# Substitutions at a nanobody interface with an Anaerovibrio DUF3168 protein

The site on this DUF3168 domain-containing protein from Anaerovibrio poses a mixed chemical problem. Its strands display aliphatic and aromatic side chains among polar and charged ones, and a loop containing histidine and tyrosine lies alongside. A binder has to cover the nonpolar surface without leaving buried polar groups unpaired.

Target sequence: MEILKNVISELKQQLKISVYHHYSPNNRDFPNIVYSVISDTPGLHGDDKELNSNITIRLYVITKDGVYYELQKAINNIMVNLGFSRGQSAELTQDSYKVKTLDFKISI

Starting nanobody (VHH) sequence: QVQLVESGGGLVQPGRSLRLSCAASGYTFLILLMAWYRQAPGKQRELVASIFIDGLARYADSVKGRFTISRDNGKNTVYLQMNSLKPEDTAVYYCNVNSSDYWGQGTQVTVSS

Folding the sequences together gives this model.
Amino acid sequence: MEILKNVISELKQQLKISVYHHYSPNNRDFPNIVYSVISDTPGLHGDDKELNSNITIRLYVITKDGVYYELQKAINNIMVNLGFSRGQSAELTQDSYKVKTLDFKISI
Amino acid sequence: QVQLVESGGGLVQPGRSLRLSCAASGYTFLILLMAWYRQAPGKQRELVASIFIDGLARYADSVKGRFTISRDNGKNTVYLQMNSLKPEDTAVYYCNVNSSDYWGQGTQVTVSS
Repeated sequence: MEILKNVISELKQQLKISVYHHYSPNNRDFPNIVYSVISDTPGLHGDDKELNSNITIRLYVITKDGVYYELQKAINNIMVNLGFSRGQSAELTQDSYKVKTLDFKISI
Repeated sequence: QVQLVESGGGLVQPGRSLRLSCAASGYTFLILLMAWYRQAPGKQRELVASIFIDGLARYADSVKGRFTISRDNGKNTVYLQMNSLKPEDTAVYYCNVNSSDYWGQGTQVTVSS
């Protein structure tokens, strides 16, 4: 999916942090991002065929200190410039790790 | 050392249910992803289901609608509710964390009349 390649490239280049498709058991470079596509649904119907797709990407922003403000602002700016709209976000903690989820949606 | 302990397997008739559990301990890293794999005799281990720390789950096509993966982050334990079991589900089931090389002994599930 070409838009996903663009997202990954822009996040890596502009944030200078690691961006992973799945997990990494050796994630020691904080902050980092793990991403997943959480929906790829039909957006419109015409003559019983799909005309576009609705895609939601979830970013798992992982830190040790829980300081997200500047990173989240940068992520939001990058994703909006790529044509995404913001979705819901949430914060989770496991042991000493802080995880913030950010959803971004696009119709393509 | 990371330890993965699977339990809950057994011998059941087709159409019945089982619930598997796996507890993770000894890790020094974030467990972002937990998963169940299965391996039948003479076959390669295959992914059955996976679940992220926030509950986002994915399933192999062969188990969609019948199996449900869940996790308890406070206990770092992953579960697999297996409903409508078929003979084709017969395998040793293994849990995994973060797509790592760590594996436990697994738990045997046998579906037979």

All structures and outcomes described here are computed predictions that have not been verified by measurement. Numbering is sequential along each chain and follows no antibody scheme. Target residues are always marked as such, and all others belong to the binder.

At the start, CDR1 places L30 against target I62, Q94 and Y97, and L32 against target Y23, V34 and Y60. In CDR2, D54 forms a salt bridge with target R58. Each trial modifies the working design, meaning the best design so far, and is compared with it.

## CDR2 over the target strands

Trial 1 combines F52I and D54I, and the variant underperforms in silico. In the starting design, F52 rests on target Y60, while D54 hydrogen-bonds to that tyrosine and pairs with target R58. Isoleucine offers neither an aromatic ring nor a carboxylate, which may explain the loss, but the variant has no reliable modelled pose in which to check this. Neither substitution is kept.

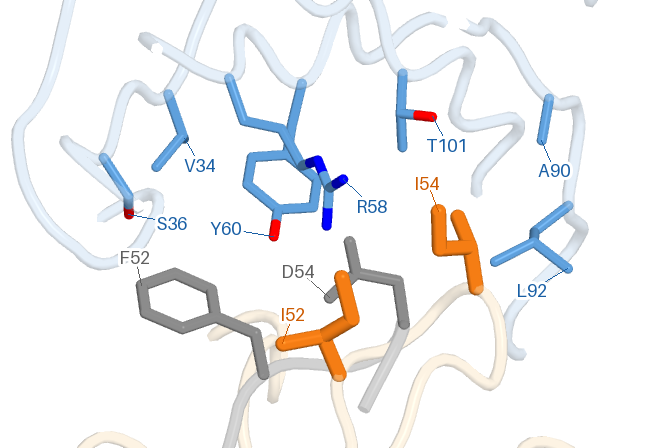
F52I and D54I near target R58, Y60 and T101, with old side chains in gray, new ones in orange and target residues in blue. In every panel, a dashed line is a polar contact in that particular model; the text goes by what most predictions agree on, which may be fewer bonds.

## CDR1, CDR3 and the target loop

Trial 2 introduces F29G in CDR1, and predicted affinity increases. F29 only grazes target P25 and Y97, and glycine makes similarly faint contact with target N27 and Y97. Elsewhere, L30 reaches target V99 and S99 gains a hydrogen bond to target H22, although I53 leaves target Y60. Removing a bulky, little-used side chain plausibly lets the neighboring residues settle better. G29 enters the working design.

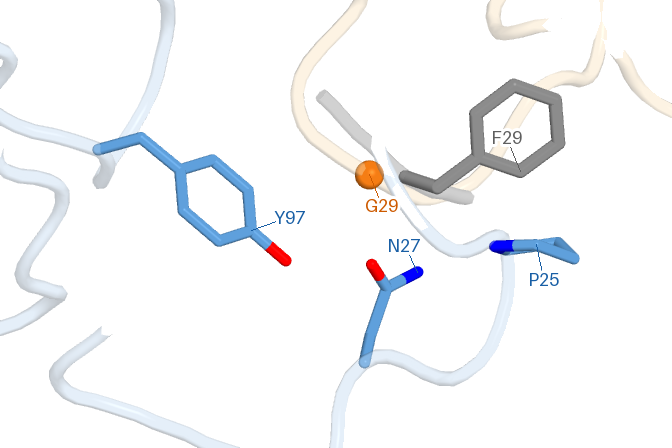
F29G beside target P25, N27 and Y97.

In trial 3, Y27F and L30W together have a strongly negative predicted effect. Y27 scarcely meets target P25, whereas L30 sits among target Y23, I62, Q94, Y97 and V99. Tryptophan may be too large for that space, but the variant cannot be placed confidently and the two substitutions are not separated. Both are dropped.

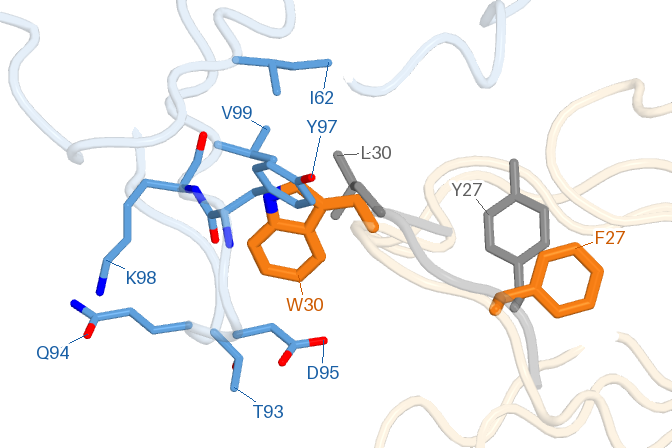
L30W and Y27F, shown with target I62, Q94, Y97 and V99.

Trial 4 pairs L33Y in CDR1 with N98D in CDR3 and outperforms the working design by a wide margin in silico. Where L33 hardly reaches target H22, Y33 lies against it and forms a backbone-to-backbone hydrogen bond with it. N98 rests on target Y23, while D98 only skims target H21 and Y23.

The binder also shifts. Y27 now meets target Y23, the G29 backbone hydrogen-bonds to that residue, and the L30 backbone pairs with that of target S24. In exchange, L30 leaves target V99 and D54 leaves target Y60. Closer engagement of the target loop probably outweighs these losses, though neither substitution can be credited alone. Both are carried forward.

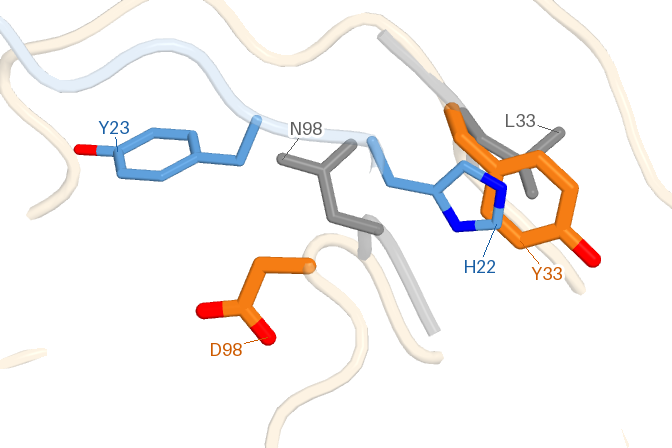
L33Y and N98D at target H22 and Y23, with the old binder laid onto the new pose.

With Y33S in trial 5, predicted affinity decreases sharply. Serine keeps neither the packing nor the backbone bond at target H22, and the contacts of Y27, G29 and L30 with target Y23 and S24 also disappear. D54 recovers target Y60, which does not compensate. Since serine has the same backbone groups, the tyrosine ring appears to hold CDR1 where those groups can pair. Y33 stays.

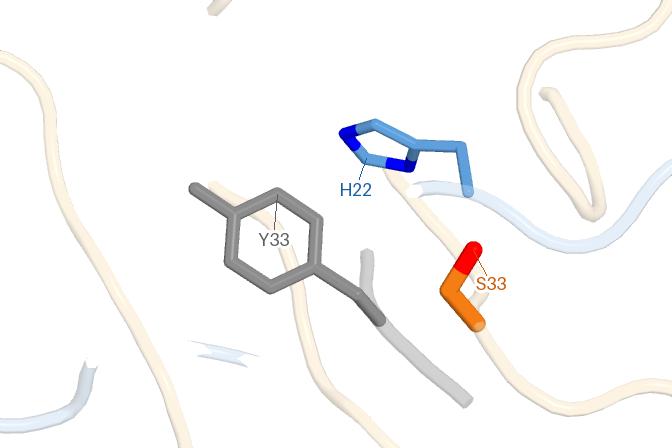
Y33S next to target H22.

Trial 6 makes the conservative substitution L30I, whose predicted effect is negative. Isoleucine preserves the backbone bond to target S24 and the contacts with target Q94 and Y97, and adds packing against that serine. However, L32 loses target Y23, and S99 loses its hydrogen bond to target H21. Branching closer to the backbone may disturb the surrounding fit, and leucine is retained.

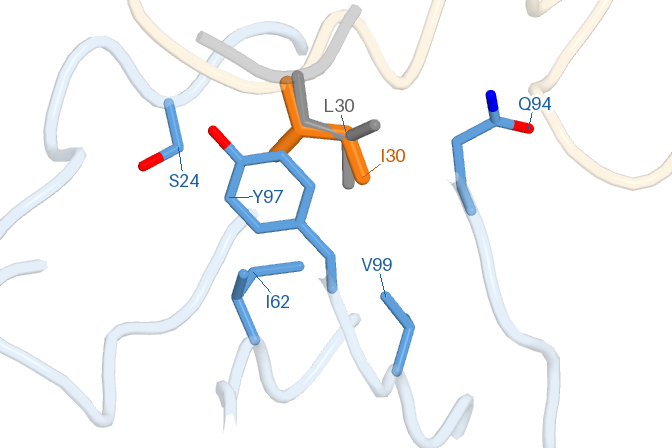
L30I among target S24, Q94 and Y97.

## The flanks of the interface

Trial 7, G29Y with R58L in CDR2, underperforms badly in silico. Y29 hydrogen-bonds to target N26 and touches target N27, but glycine's backbone bond to target Y23 is gone. Y27 and I31 also lose target Y23, and L30 loses its bond to target S24. On the other flank, binder R58 bonds to the backbone of target V37 and lies on target I38, whereas L58 finds no stable partner. Either change could contribute, and the pair is discarded.

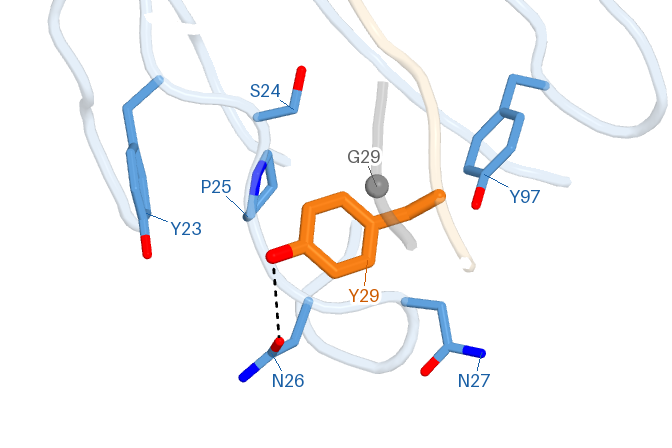
G29Y beside target Y23, S24, N26 and N27.

For G29F with R58N in trial 8, the predicted effect is strongly negative. F29 merely brushes target P25 and Y97, and N58 replaces none of the arginine's contacts. The same CDR1 interactions with target Y23 and S24 are lost, despite a new backbone hydrogen bond from framework N73 to target Q94. The working design is unchanged.

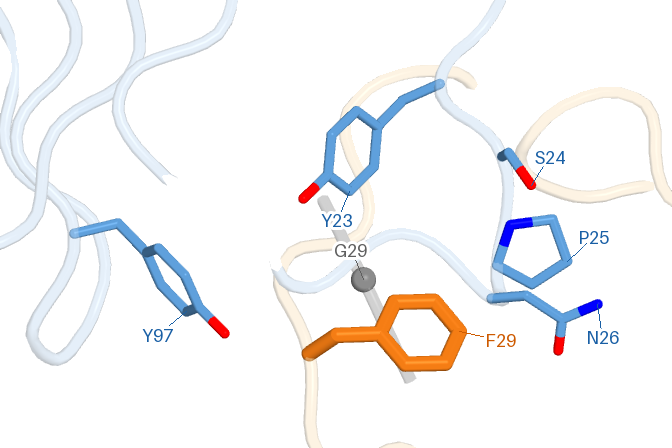
G29F with target Y23, S24, P25 and Y97.

Trial 9 couples G29F to R58D, and predicted affinity again decreases steeply. F29 lies loosely near target N27 and Y97, D58 has no lasting contact, and the same loop interactions vanish. Neither is adopted. This recurring pattern, together with trial 2, suggests that a ring at position 29 hinders CDR1, although a cost at position 58 cannot be excluded.

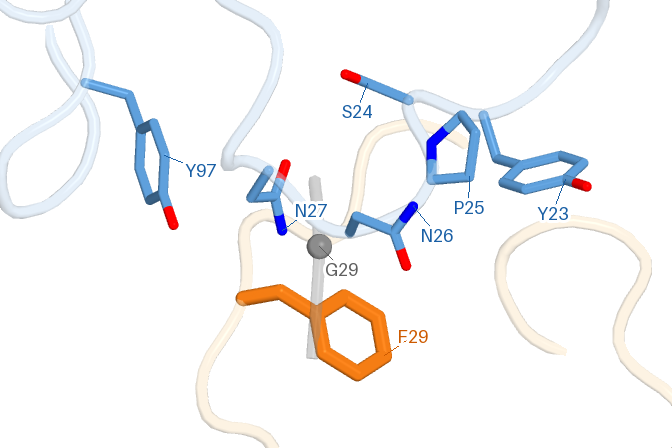
G29F with target Y23, S24, N27 and Y97.

Y27R and S99G, combined in trial 10, underperform in silico. Arginine still lies against target Y23, as tyrosine does. Glycine gives up serine's hydrogen bond and packing at target H21 and only grazes target H22. Meanwhile D98 gains target H22 and L32 loses target I62. The missing hydroxyl is a possible cause, but it is not tested alone. Y27 and S99 remain.

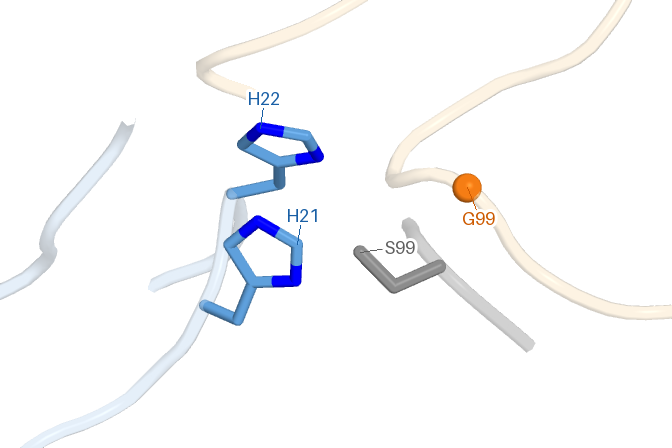
S99G near target H21 and H22.

Trial 11 introduces F52L and R58L in CDR2, and the predicted effect is positive. F52 spans target S36, I38 and Y60, while L52 touches only the serine. L58 gives up the arginine's bond to target V37 and scarcely reaches target I38. Nearby, however, I53 regains target Y60, and D54 hydrogen-bonds to that tyrosine and packs against target R58.

Smaller side chains may let the center of CDR2 seat more closely, offsetting lost packing at target I62 and L92 and a lost hydrogen bond from N73 to target Q94. Both substitutions join the working design, with their separate contributions unresolved. The tolerance of L58 here points toward G29Y as the main liability in trial 7.

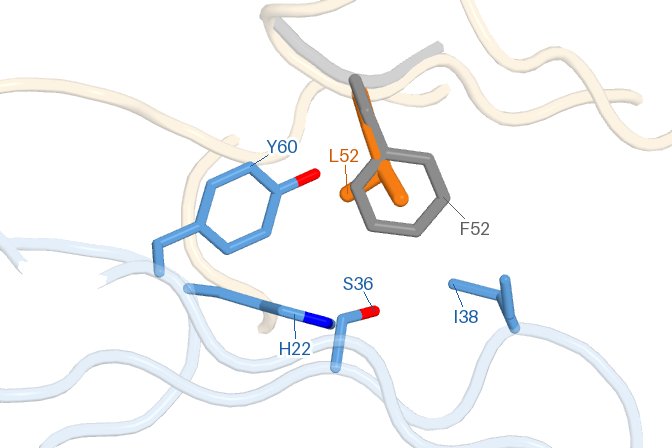
F52L among target H22, S36, I38 and Y60.

## Contacts around target R58, Y60 and H22

Trial 12 lengthens an acidic side chain with D54E, and predicted affinity decreases greatly. Glutamate keeps the salt bridge to target R58 and the hydrogen bond to target Y60, but no longer packs against the arginine. L52 loses target S36, I53 loses target Y60, and S99 loses its bond to target H22. The extra methylene seems to preserve the charge pair at the expense of the surrounding fit. D54 is kept.

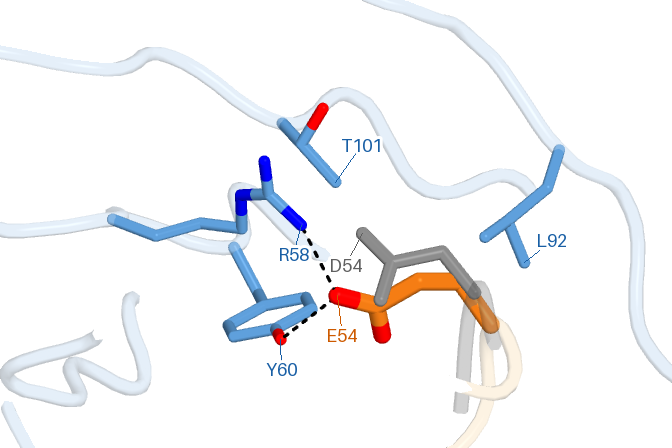
D54E facing target R58 and Y60.

In trial 13, D54Y with L58Y underperforms severely in silico. Tyrosine removes the charge that pairs with target R58 and, at binder position 58, adds bulk where leucine hardly touches target I38. No dependable pose emerges, so the damage cannot be traced to particular new contacts. Both substitutions are rejected.

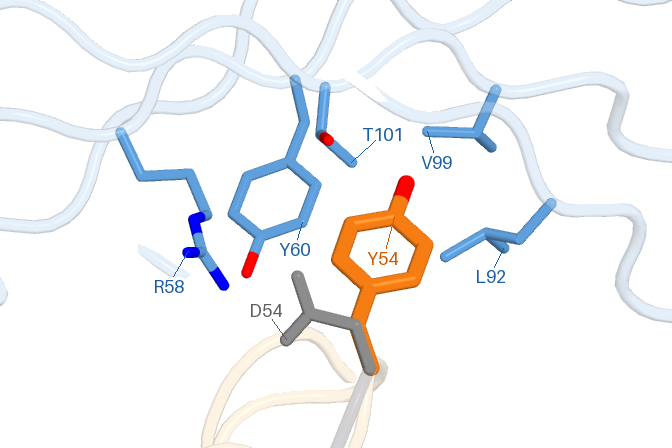
D54Y near target R58, Y60 and L92, with the variant laid onto the earlier design's pose.

Trial 14 restores two starting residues through Y33L and D98N, with a large negative predicted effect. In the working design, Y33 packs and pairs with target H22, and D98 now rests on target H22 and Y23. The reverted binder cannot be positioned with confidence. The result agrees with trials 4 and 5 but does not isolate position 98. Y33 and D98 stay.

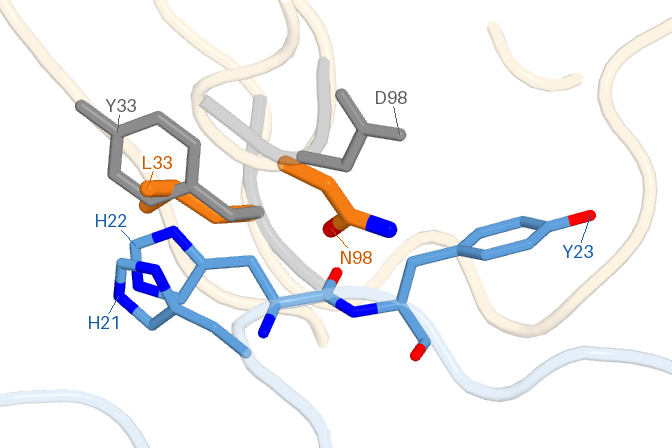
Y33L and D98N at target H21, H22 and Y23, with the variant superimposed on the earlier design's pose.

Predicted affinity decreases markedly with L32F in trial 15. Leucine contacts target H22, Y23, V34 and Y60, and pairs its backbone with that of the histidine. Phenylalanine adds target S24 and I62 but loses that backbone bond and the contact with target Y23. G29 and I31 also let go of target Y23, although T28 gains a hydrogen bond to target N26. The larger ring probably pushes CDR1 out of register with the loop. Leucine remains.

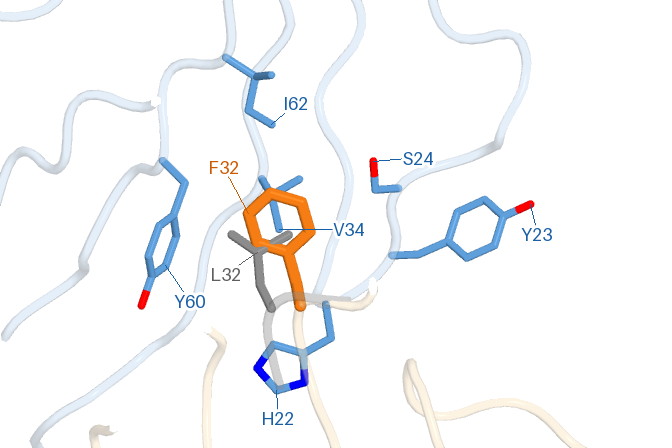
L32F among target H22, Y23, S24, V34, Y60 and I62.

Trial 16 combines L52D and D98L and greatly underperforms in silico. D52 trades leucine's contact with target S36 for a salt bridge to target R58 and a hydrogen bond to target Y60. L98 loses the aspartate's hold on target H22 and Y23. The binder shifts, with CDR1 gaining contacts at target I62, Q94 and V99 while losing backbone bonds to target Y23 and S24. New strand contacts apparently cannot repay the loss at the loop, whichever substitution drives it. Neither is retained.

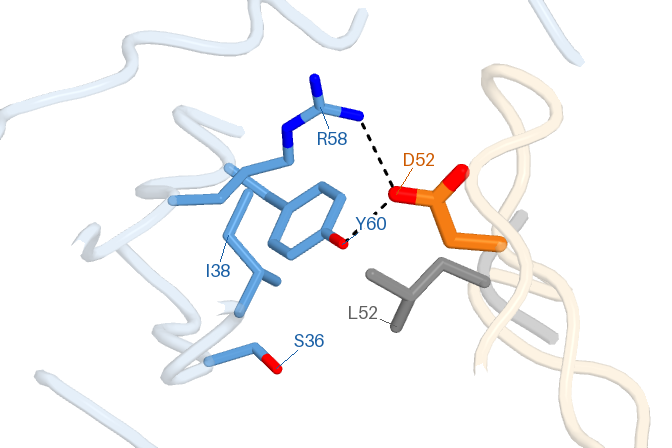
L52D near target S36, I38, R58 and Y60.

Trial 17 brings together G29F and D54E, and the predicted effect is strongly negative. The substitutions alter both the glycine that bonds to target Y23 and the aspartate that pairs with target R58. The variant's pose is too uncertain to interpret, but the outcome is consistent with trials 2 and 12. The working design stands.

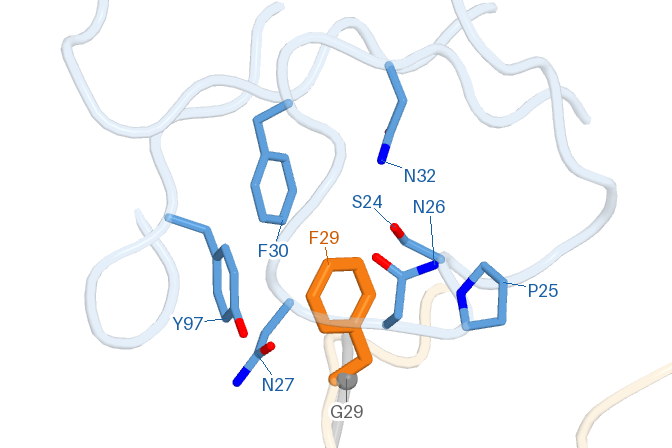
G29F beside target S24, P25, N26, N27 and Y97.

## The assembled interface

The best design overall comes from trial 11 and carries F29G, L33Y, F52L, R58L and N98D. It far outperforms the starting nanobody in silico, and its interface is predicted with confidence.

Final sequence: QVQLVESGGGLVQPGRSLRLSCAASGYTGLILYMAWYRQAPGKQRELVASILIDGLALYADSVKGRFTISRDNGKNTVYLQMNSLKPEDTAVYYCNVDSSDYWGQGTQVTVSS

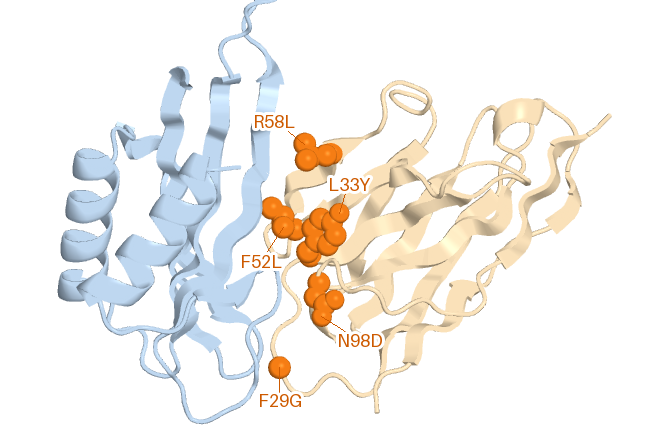
The whole final complex, with the target in pale blue, the binder in pale orange and the side chains that differ from the start as orange spheres.

The predictions favor a binder whose CDR1 backbone hydrogen-bonds along target H22, Y23 and S24. That arrangement does best with glycine at 29, leucines at 30 and 32, and a tyrosine at 33 lying on target H22. Y27, D98 and S99 add contacts to the same loop, though none is tested alone. On the strands, the preferred partner for target R58 and Y60 is a short acid, aspartate at 54, beside the nonpolar I53, with leucines at binder positions 52 and 58 favored as a pair.

The predictions argue against aromatic bulk at 29 or 32, beta branching at 30, loss of the ring at 33, and a longer acid at 54. Uncharged residues at 54 also fare poorly in the combinations tried. Extra contacts, even a new salt bridge, are not expected to improve affinity when they cost the backbone pairing with the target loop.